# A nanobody interface with a high-potential iron-sulfur protein

The target is a high-potential iron-sulfur protein from Pseudomonadota, a member of a family of small electron carriers. Its site consists mostly of loops, with a short helical stretch, and mixes nonpolar and charged side chains. The binder is a 118-residue nanobody. All structures and binding outcomes here are computed predictions, not measurements.

Target sequence: MVSRRNFVKLAAVSASVPLLGQVSLSASAAEKVPADDPAALSLKYVEVASDATRTDKGGVAGADQICGNCRFYADSDTPDWGGCVLFQNRLVAKGGWCVGWVPAT

Starting binder: QVQLQESGGGLVQPGGSLRLSCAASGSFSDDEFVGWYRQVPGKERELVATIYGEHNTAFADSARGRFTISRGNAKNTVYLQMNNLKPEDTAVYYCWSMDVSDDYEDTWGQGTQVTVSS

Here is the predicted structure of the unmutated complex.
Amino acid sequence: MVSRRNFVKLAAVSASVPLLGQVSLSASAAEKVPADDPAALSLKYVEVASDATRTDKGGVAGADQICGNCRFYADSDTPDWGGCVLFQNRLVAKGGWCVGWVPAT
Amino acid sequence: QVQLQESGGGLVQPGGSLRLSCAASGSFSDDEFVGWYRQVPGKERELVATIYGEHNTAFADSARGRFTISRGNAKNTVYLQMNNLKPEDTAVYYCWSMDVSDDYEDTWGQGTQVTVSS
Repeated sequence: MVSRRNFVKLAAVSASVPLLGQVSLSASAAEKVPADDPAALSLKYVEVASDATRTDKGGVAGADQICGNCRFYADSDTPDWGGCVLFQNRLVAKGGWCVGWVPAT
Repeated sequence: QVQLQESGGGLVQPGGSLRLSCAASGSFSDDEFVGWYRQVPGKERELVATIYGEHNTAFADSARGRFTISRGNAKNTVYLQMNNLKPEDTAVYYCWSMDVSDDYEDTWGQGTQVTVSS
């Protein structure tokens, strides 16, 4: 469970010294969404999908829905965490869930 | 089935602004994501902005800081305000909605062309 960062598919741990023009993405590695985040509360985000009541959607049983198979999820260098567009590309748990879940195309 | 109609597209110079409107044939529910995708020919549609509930907004990195999304006073309208437009923003913009309480497909508008060119 190594690489962390960030939504740009390339999670350089030290960001490799991006100069001013690009350092913000690498140097400010994405943070995990806190449980008390206003967006997380609004979207009923949980880090463990089984803690939520999930109804079937898009031909996928509720029990099978996780962030990791959501349209808005992108893998990151942090194992078991990835960026989510609905949270401004901050990290969500791959096994988590929220009401914004939709199947990947 | 709700129907979505976009308006407000057009030709604008770099650095200019446009406001896109999306009108639904019925009211959006409190349990709907409503937003905007865009598509450049030959590429997949990409999310630009979305709003859920009253205040939960999200933006693609390319739009953050330049675009804002808002609901109209009526429950059937959503706006995309696009500022500081760049040639890379040239695309067909689609209104999009998805009801989180239903098991059915996304709903899409017909699209409106935005062209940023001098």

Numbering is sequential along each chain and follows no antibody scheme. Mutations always refer to the binder, and each variant is built on the running best.

## The CDR loops and the surface around target L43

D103Q is expected to leave the strength of the complex essentially unchanged. In CDR3, the aspartate only grazes target D56, K57 and G58, and the glutamine grazes D56 alone. A charge this peripheral probably contributes little.

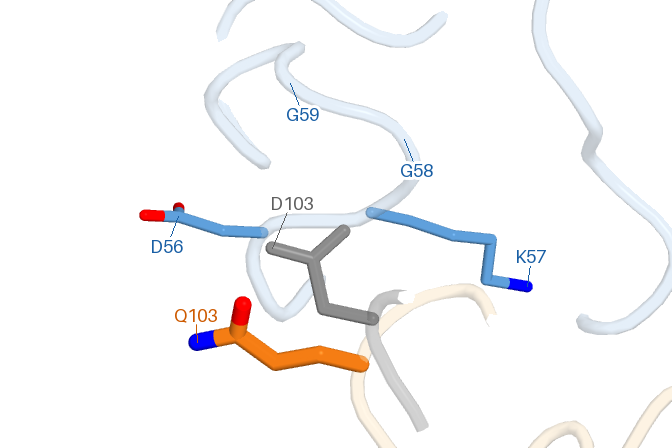
D103Q beside target D56, K57, G58 and G59, with the old side chain gray, the new one orange and target residues blue. Each close-up shows one of several predicted models, with close polar atoms joined by dashes; only those that persist from model to model count as bonds in the text.

With Y52V, the target is predicted to find the binder a much looser partner. The CDR2 tyrosine rests against target L43 and V99, whereas the variant has no reliable placement. Valine is probably too short to cover this nonpolar surface.

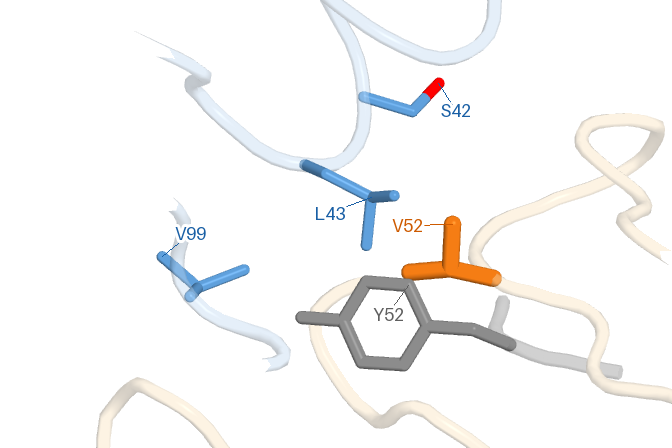
Y52V with target S42, L43 and V99.

The predicted effect of F33R/D102Y/D106E on binding is a reduction. Originally, F33 in CDR1 sits against target L43, L86 and G100, while in CDR3, D102 brushes target K57 and D106 forms a salt bridge with target R71. The variant does not dock convincingly. A charge on the nonpolar patch is a plausible cause, but the mutations are not separated.

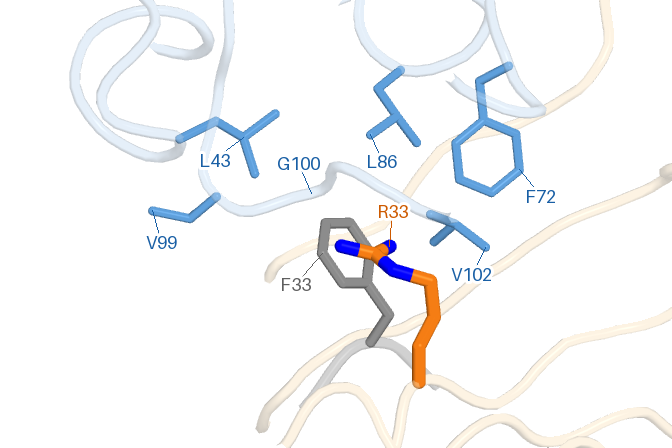
F33R with target L43, F72, L86, V99, G100 and V102.

For Y52M, modelled binding deteriorates. Methionine keeps target L43 but loses V99. Binder F33 also leaves target L43 and binder R64 leaves target Q88, although binder A58 gains target V85. A flexible chain appears to be an incomplete substitute for the broad ring.

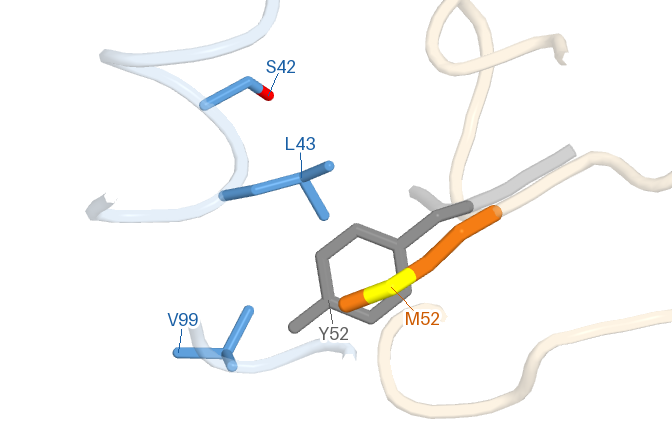
Y52M with target S42, L43 and V99.

In silico, the affinity of F33D/Y52F/D103F declines relative to the running best. No dependable binding geometry emerges, so the new contacts are unknown. Aspartate at 33 would be costly to bury against target leucines, and the fitness of phenylalanine at 52 cannot be judged in this company.

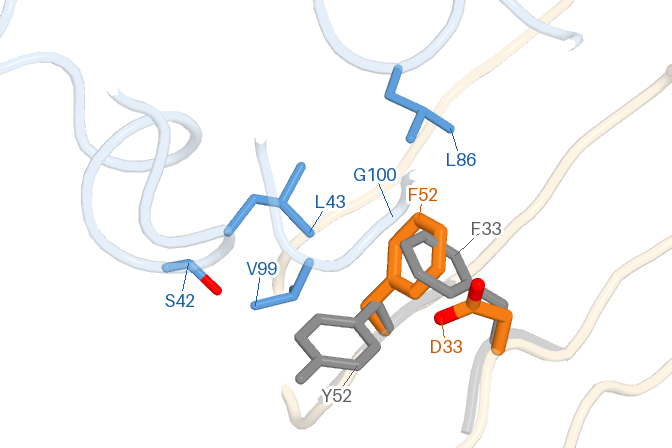
Y52F and F33D, with the variant laid onto the earlier design's pose, near target S42, L43, L86, V99 and G100.

D103A is expected to bind about as well as the running best. Alanine gives up the faint contacts with target D56, K57 and G58, supporting the inference that this side chain is dispensable.

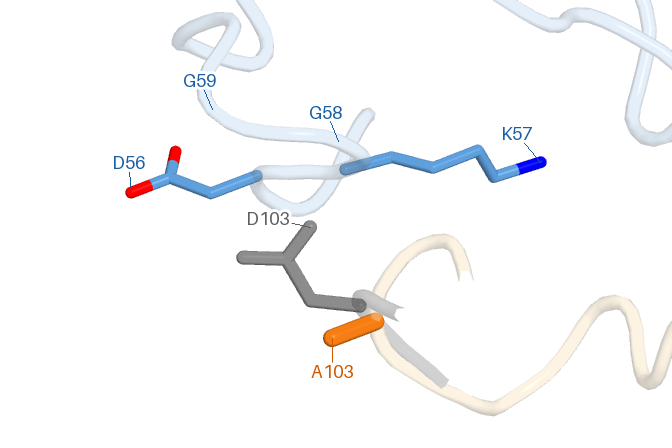
D103A with target D56, K57, G58 and G59.

Introducing F33I/Y52K/D103S is predicted to make the binder a far looser partner. Its position on the target becomes uncertain. Given the tolerance at 103, the likelier cause is the removal of both rings that meet target L43, one of them in exchange for a charge.

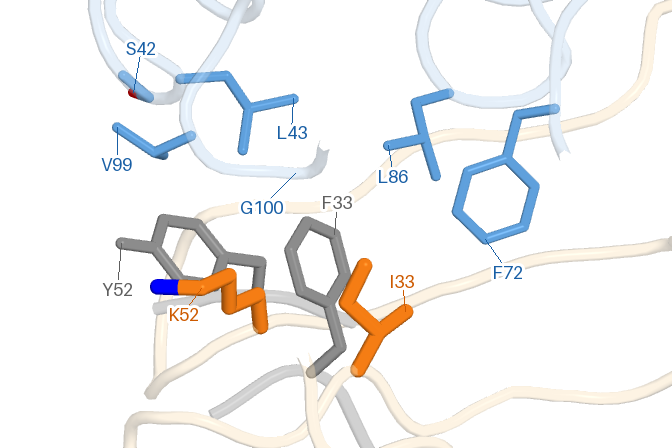
F33I and Y52K with target S42, L43, F72, L86, V99 and G100.

The computed effect of F33Y/T57Q/D106L is a large reduction in binding, again without a well-defined complex. Leucine cannot keep the salt bridge to target R71, and tyrosine brings a hydroxyl to a nonpolar patch. Binder T57 had hydrogen-bonded to target Q88 through backbone. The share of each mutation is unknown.

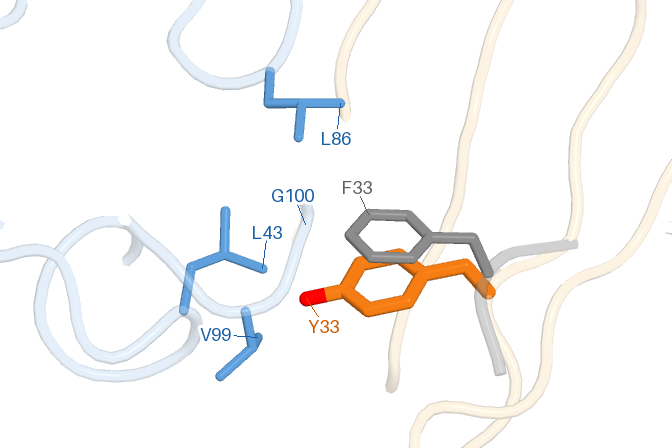
F33Y, with the variant laid onto the earlier design's pose, near target L43, L86, V99 and G100.

## Target R71 and the face around V99

With D106E alone, predicted binding improves greatly, and this variant becomes the running best. Glutamate keeps the salt bridge to target R71, and framework Y37 gains a hydrogen bond to the same arginine. The extra methylene may let R71 settle where both partners reach it. The earlier loss with F33R/D102Y/D106E therefore probably arises from the other mutations.

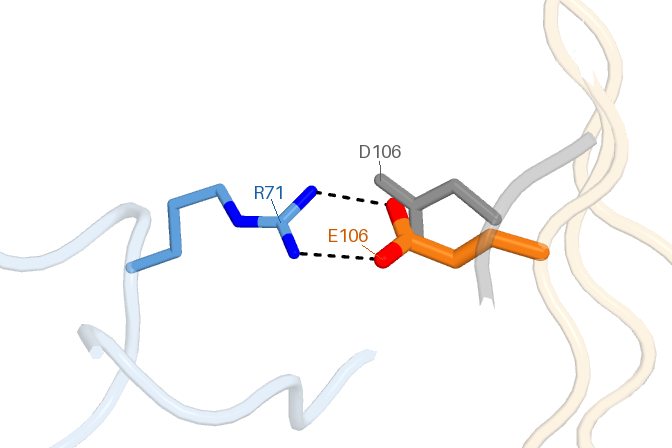
D106E with target R71.

The computed affinity of Y52L/V100P/Y104F falls far below that of the new running best. The binder shifts, with L52 only skimming target L43 and G100, and P100 no longer resting on target V99. F104 still lies along target K57, G58, V102 and P103 and adds W101, but lacks the hydroxyl that bonded to R71. Binder Y37 loses its bond to R71 too. Weaker anchoring at both R71 and V99 may explain the decline.

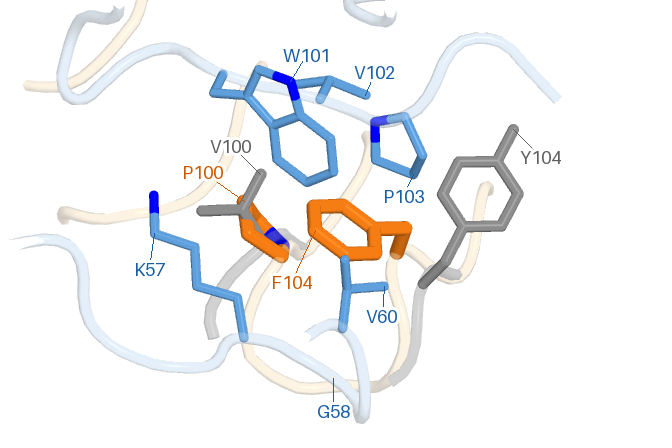
Y104F and V100P, with the old binder laid onto the new pose, near target K57, G58, V60, W101, V102 and P103.

F33S/Y52L/D102T is expected to weaken the complex. Here leucine does reach target L43 and V99, but neither S33 nor T102 holds a lasting contact. The binder shifts and its V100 leaves target V99. New packing by binder W96 and M98 on target V102 and P103, respectively, apparently does not compensate.

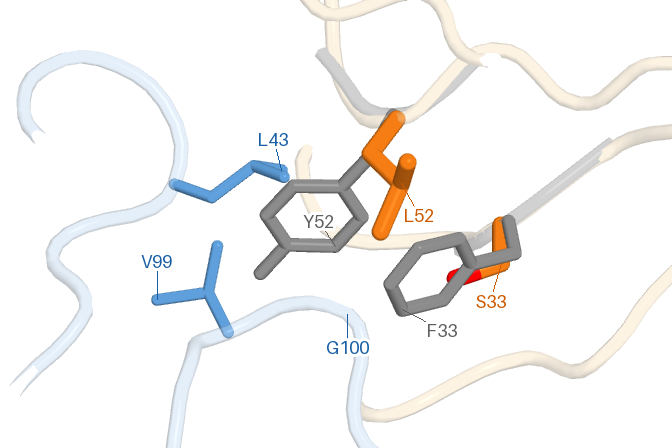
Y52L and F33S, with the old binder laid onto the new pose, near target L43, V99 and G100.

Given F33L/V100T/D102E, the target is predicted to find an essentially unchanged partner, and the mutations are not retained. L33 keeps only target L86, T100 still meets target V99, and E102 settles against target T55. Binder T50, Y52 and W96 gain target L86, S42 and V102, respectively, which may offset the smaller side chain at 33.

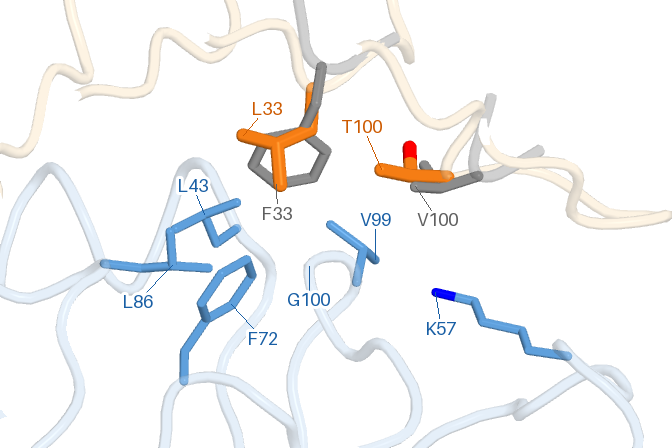
F33L and V100T with target L43, K57, F72, L86, V99 and G100.

The modelled effect of A58F/M98L/V100F on binding is a large reduction. F58 meets target V85 instead of L86, L98 touches target F72 as well as V102, and F100 covers target V99 and G100 with a backbone hydrogen bond to K57. However, binder Y37, L47 and Y52 lose target R71, F72 and V99, respectively. The added bulk may displace these established contacts.

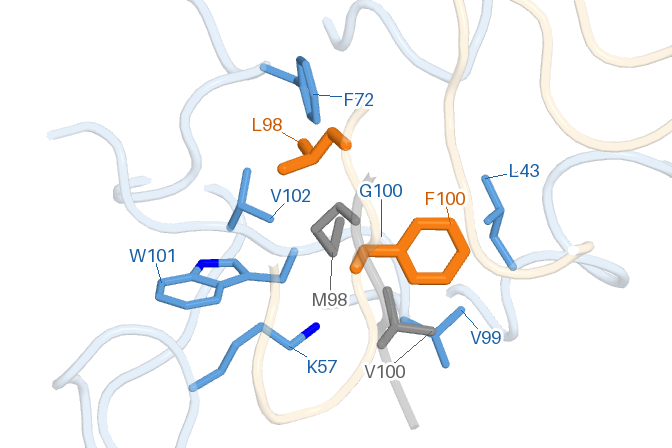
V100F and M98L with target L43, K57, F72, V99, G100, W101 and V102.

## The target's helix and flanking loops

For N56Y, predicted binding improves, and the mutation is carried forward alongside D106E. The CDR2 asparagine only skims target A39, S42 and L43. Tyrosine lies against these helical residues and hydrogen-bonds to the backbone of target L86, while binder F33 gains target V99. A ring tipped with a hydroxyl seems well suited to a helix surface with a backbone partner nearby.

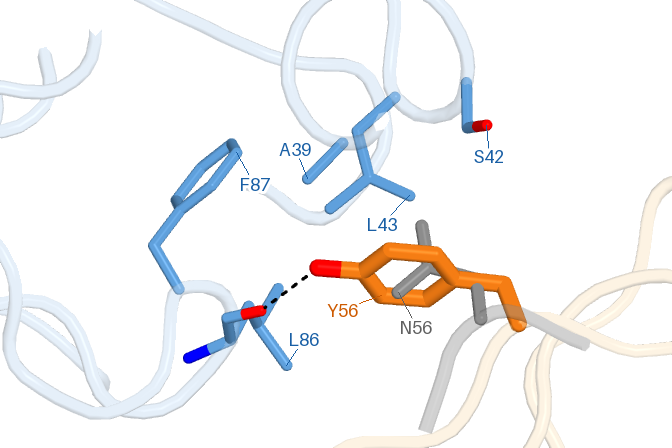
N56Y with target A39, S42, L43, L86 and F87.

In silico, E32T/M98D/V100T improves affinity further and becomes the running best. Position 32 has no persistent target contact before or after, and T100 preserves the packing on target V99. Position 98 trades packing on target G100 and V102 for a salt bridge with target K57. That charge pair is the most visible explanation, although no variant isolates it.

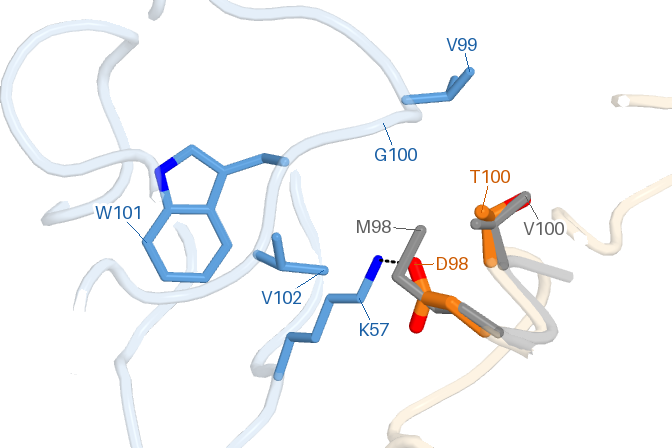
M98D and V100T with target K57, V99, G100, W101 and V102.

D102Q is expected to leave binding about the same and is not kept. The aspartate just brushes target T55, and glutamine makes no stable contact, so there is probably little to lose.

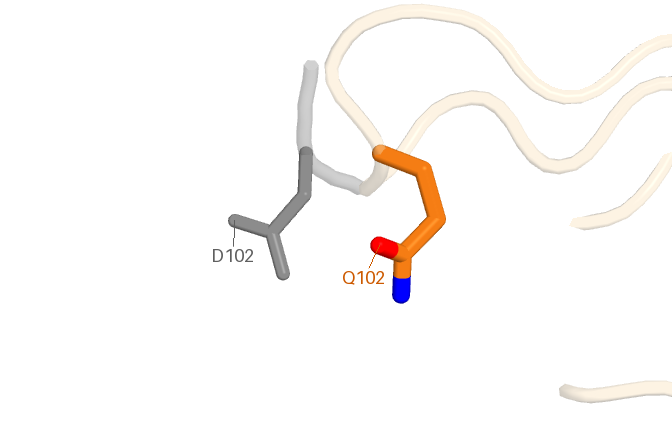
D102Q, with no target residue close enough to be drawn.

With F59Y, the binder is predicted to remain an equivalent partner, and the running best stands. Either ring at this CDR2 position only grazes target V85 and Q88, and the hydroxyl finds no evident partner.

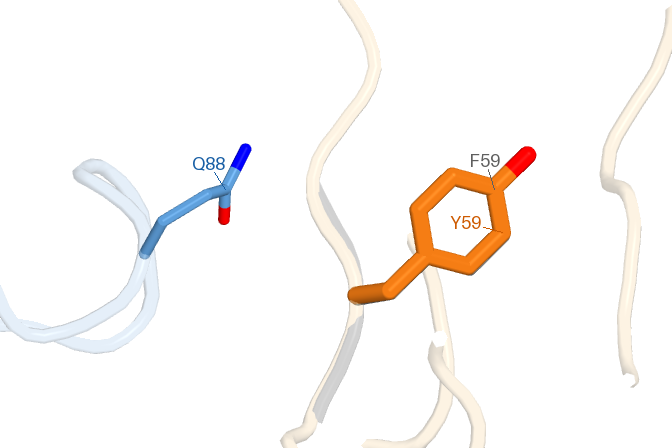
F59Y with target Q88.

The predicted effect of Y56R on binding is a reduction, so tyrosine stays. Arginine retains only target A39, losing S42, L43 and the hydrogen bond to the L86 backbone. As with asparagine, a polar side chain without a ring appears to cover the helix poorly.

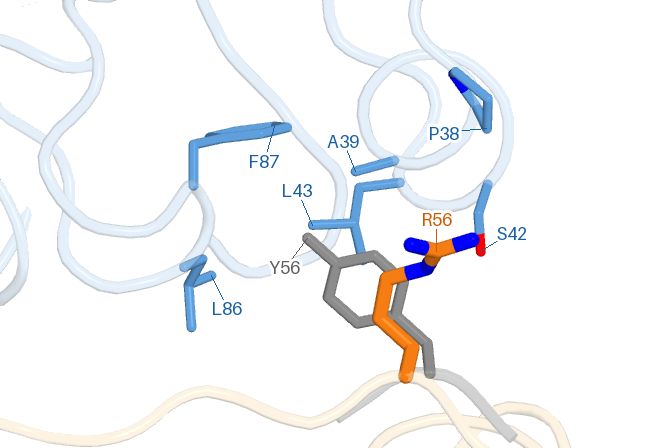
Y56R with target P38, A39, S42, L43, L86 and F87.

## The final design

The best design overall carries E32T/N56Y/M98D/V100T/D106E. It is predicted to bind far better than the starting nanobody, with a confidently modelled interface.

Final binder: QVQLQESGGGLVQPGGSLRLSCAASGSFSDDTFVGWYRQVPGKERELVATIYGEHYTAFADSARGRFTISRGNAKNTVYLQMNNLKPEDTAVYYCWSDDTSDDYEETWGQGTQVTVSS

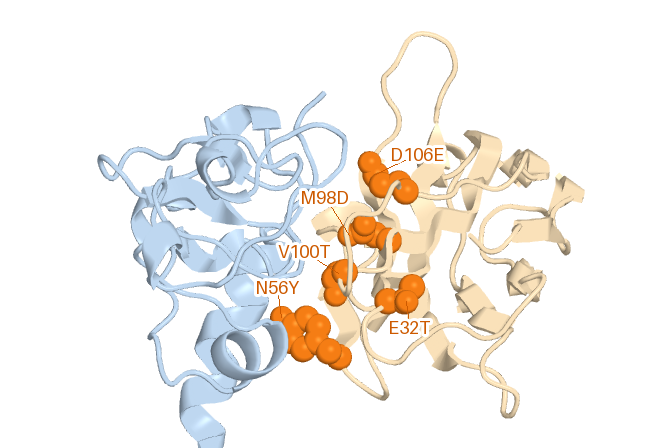
The whole final complex, with the target pale blue, the binder pale orange and side chains that differ from the start as orange spheres.

## What the target wants

The predictions favor aromatic cover for target L43 and its neighbors, supplied by binder F33, Y52 and Y56. Tyrosine outperforms valine and methionine at 52, and asparagine and arginine at 56. At 33, leucine is tolerated in one combination, while the other replacements appear only in combinations with weaker predicted binding.

They also favor acidic partners for the target's basic residues. Glutamate at 106 pairs with target R71, supported by the hydroxyl of binder Y37. Aspartate at 98 pairs with target K57, although its benefit is seen only together with other mutations.

Around these anchors, the modelled interface keeps nonpolar binder L47 on target F72 and V85, small binder A58 on target L86, and a compact threonine at 100 on target V99. Framework D61 and R64 meet target N89 and Q88. Single substitutions at binder positions 59, 102 and 103 make little predicted difference.

The predictions argue against losing the rings at 52 and 56. More tentatively, since the evidence comes from combined mutations, they disfavor charge at 33, added bulk at 58 and 100, and removal of the polar groups that hold target R71.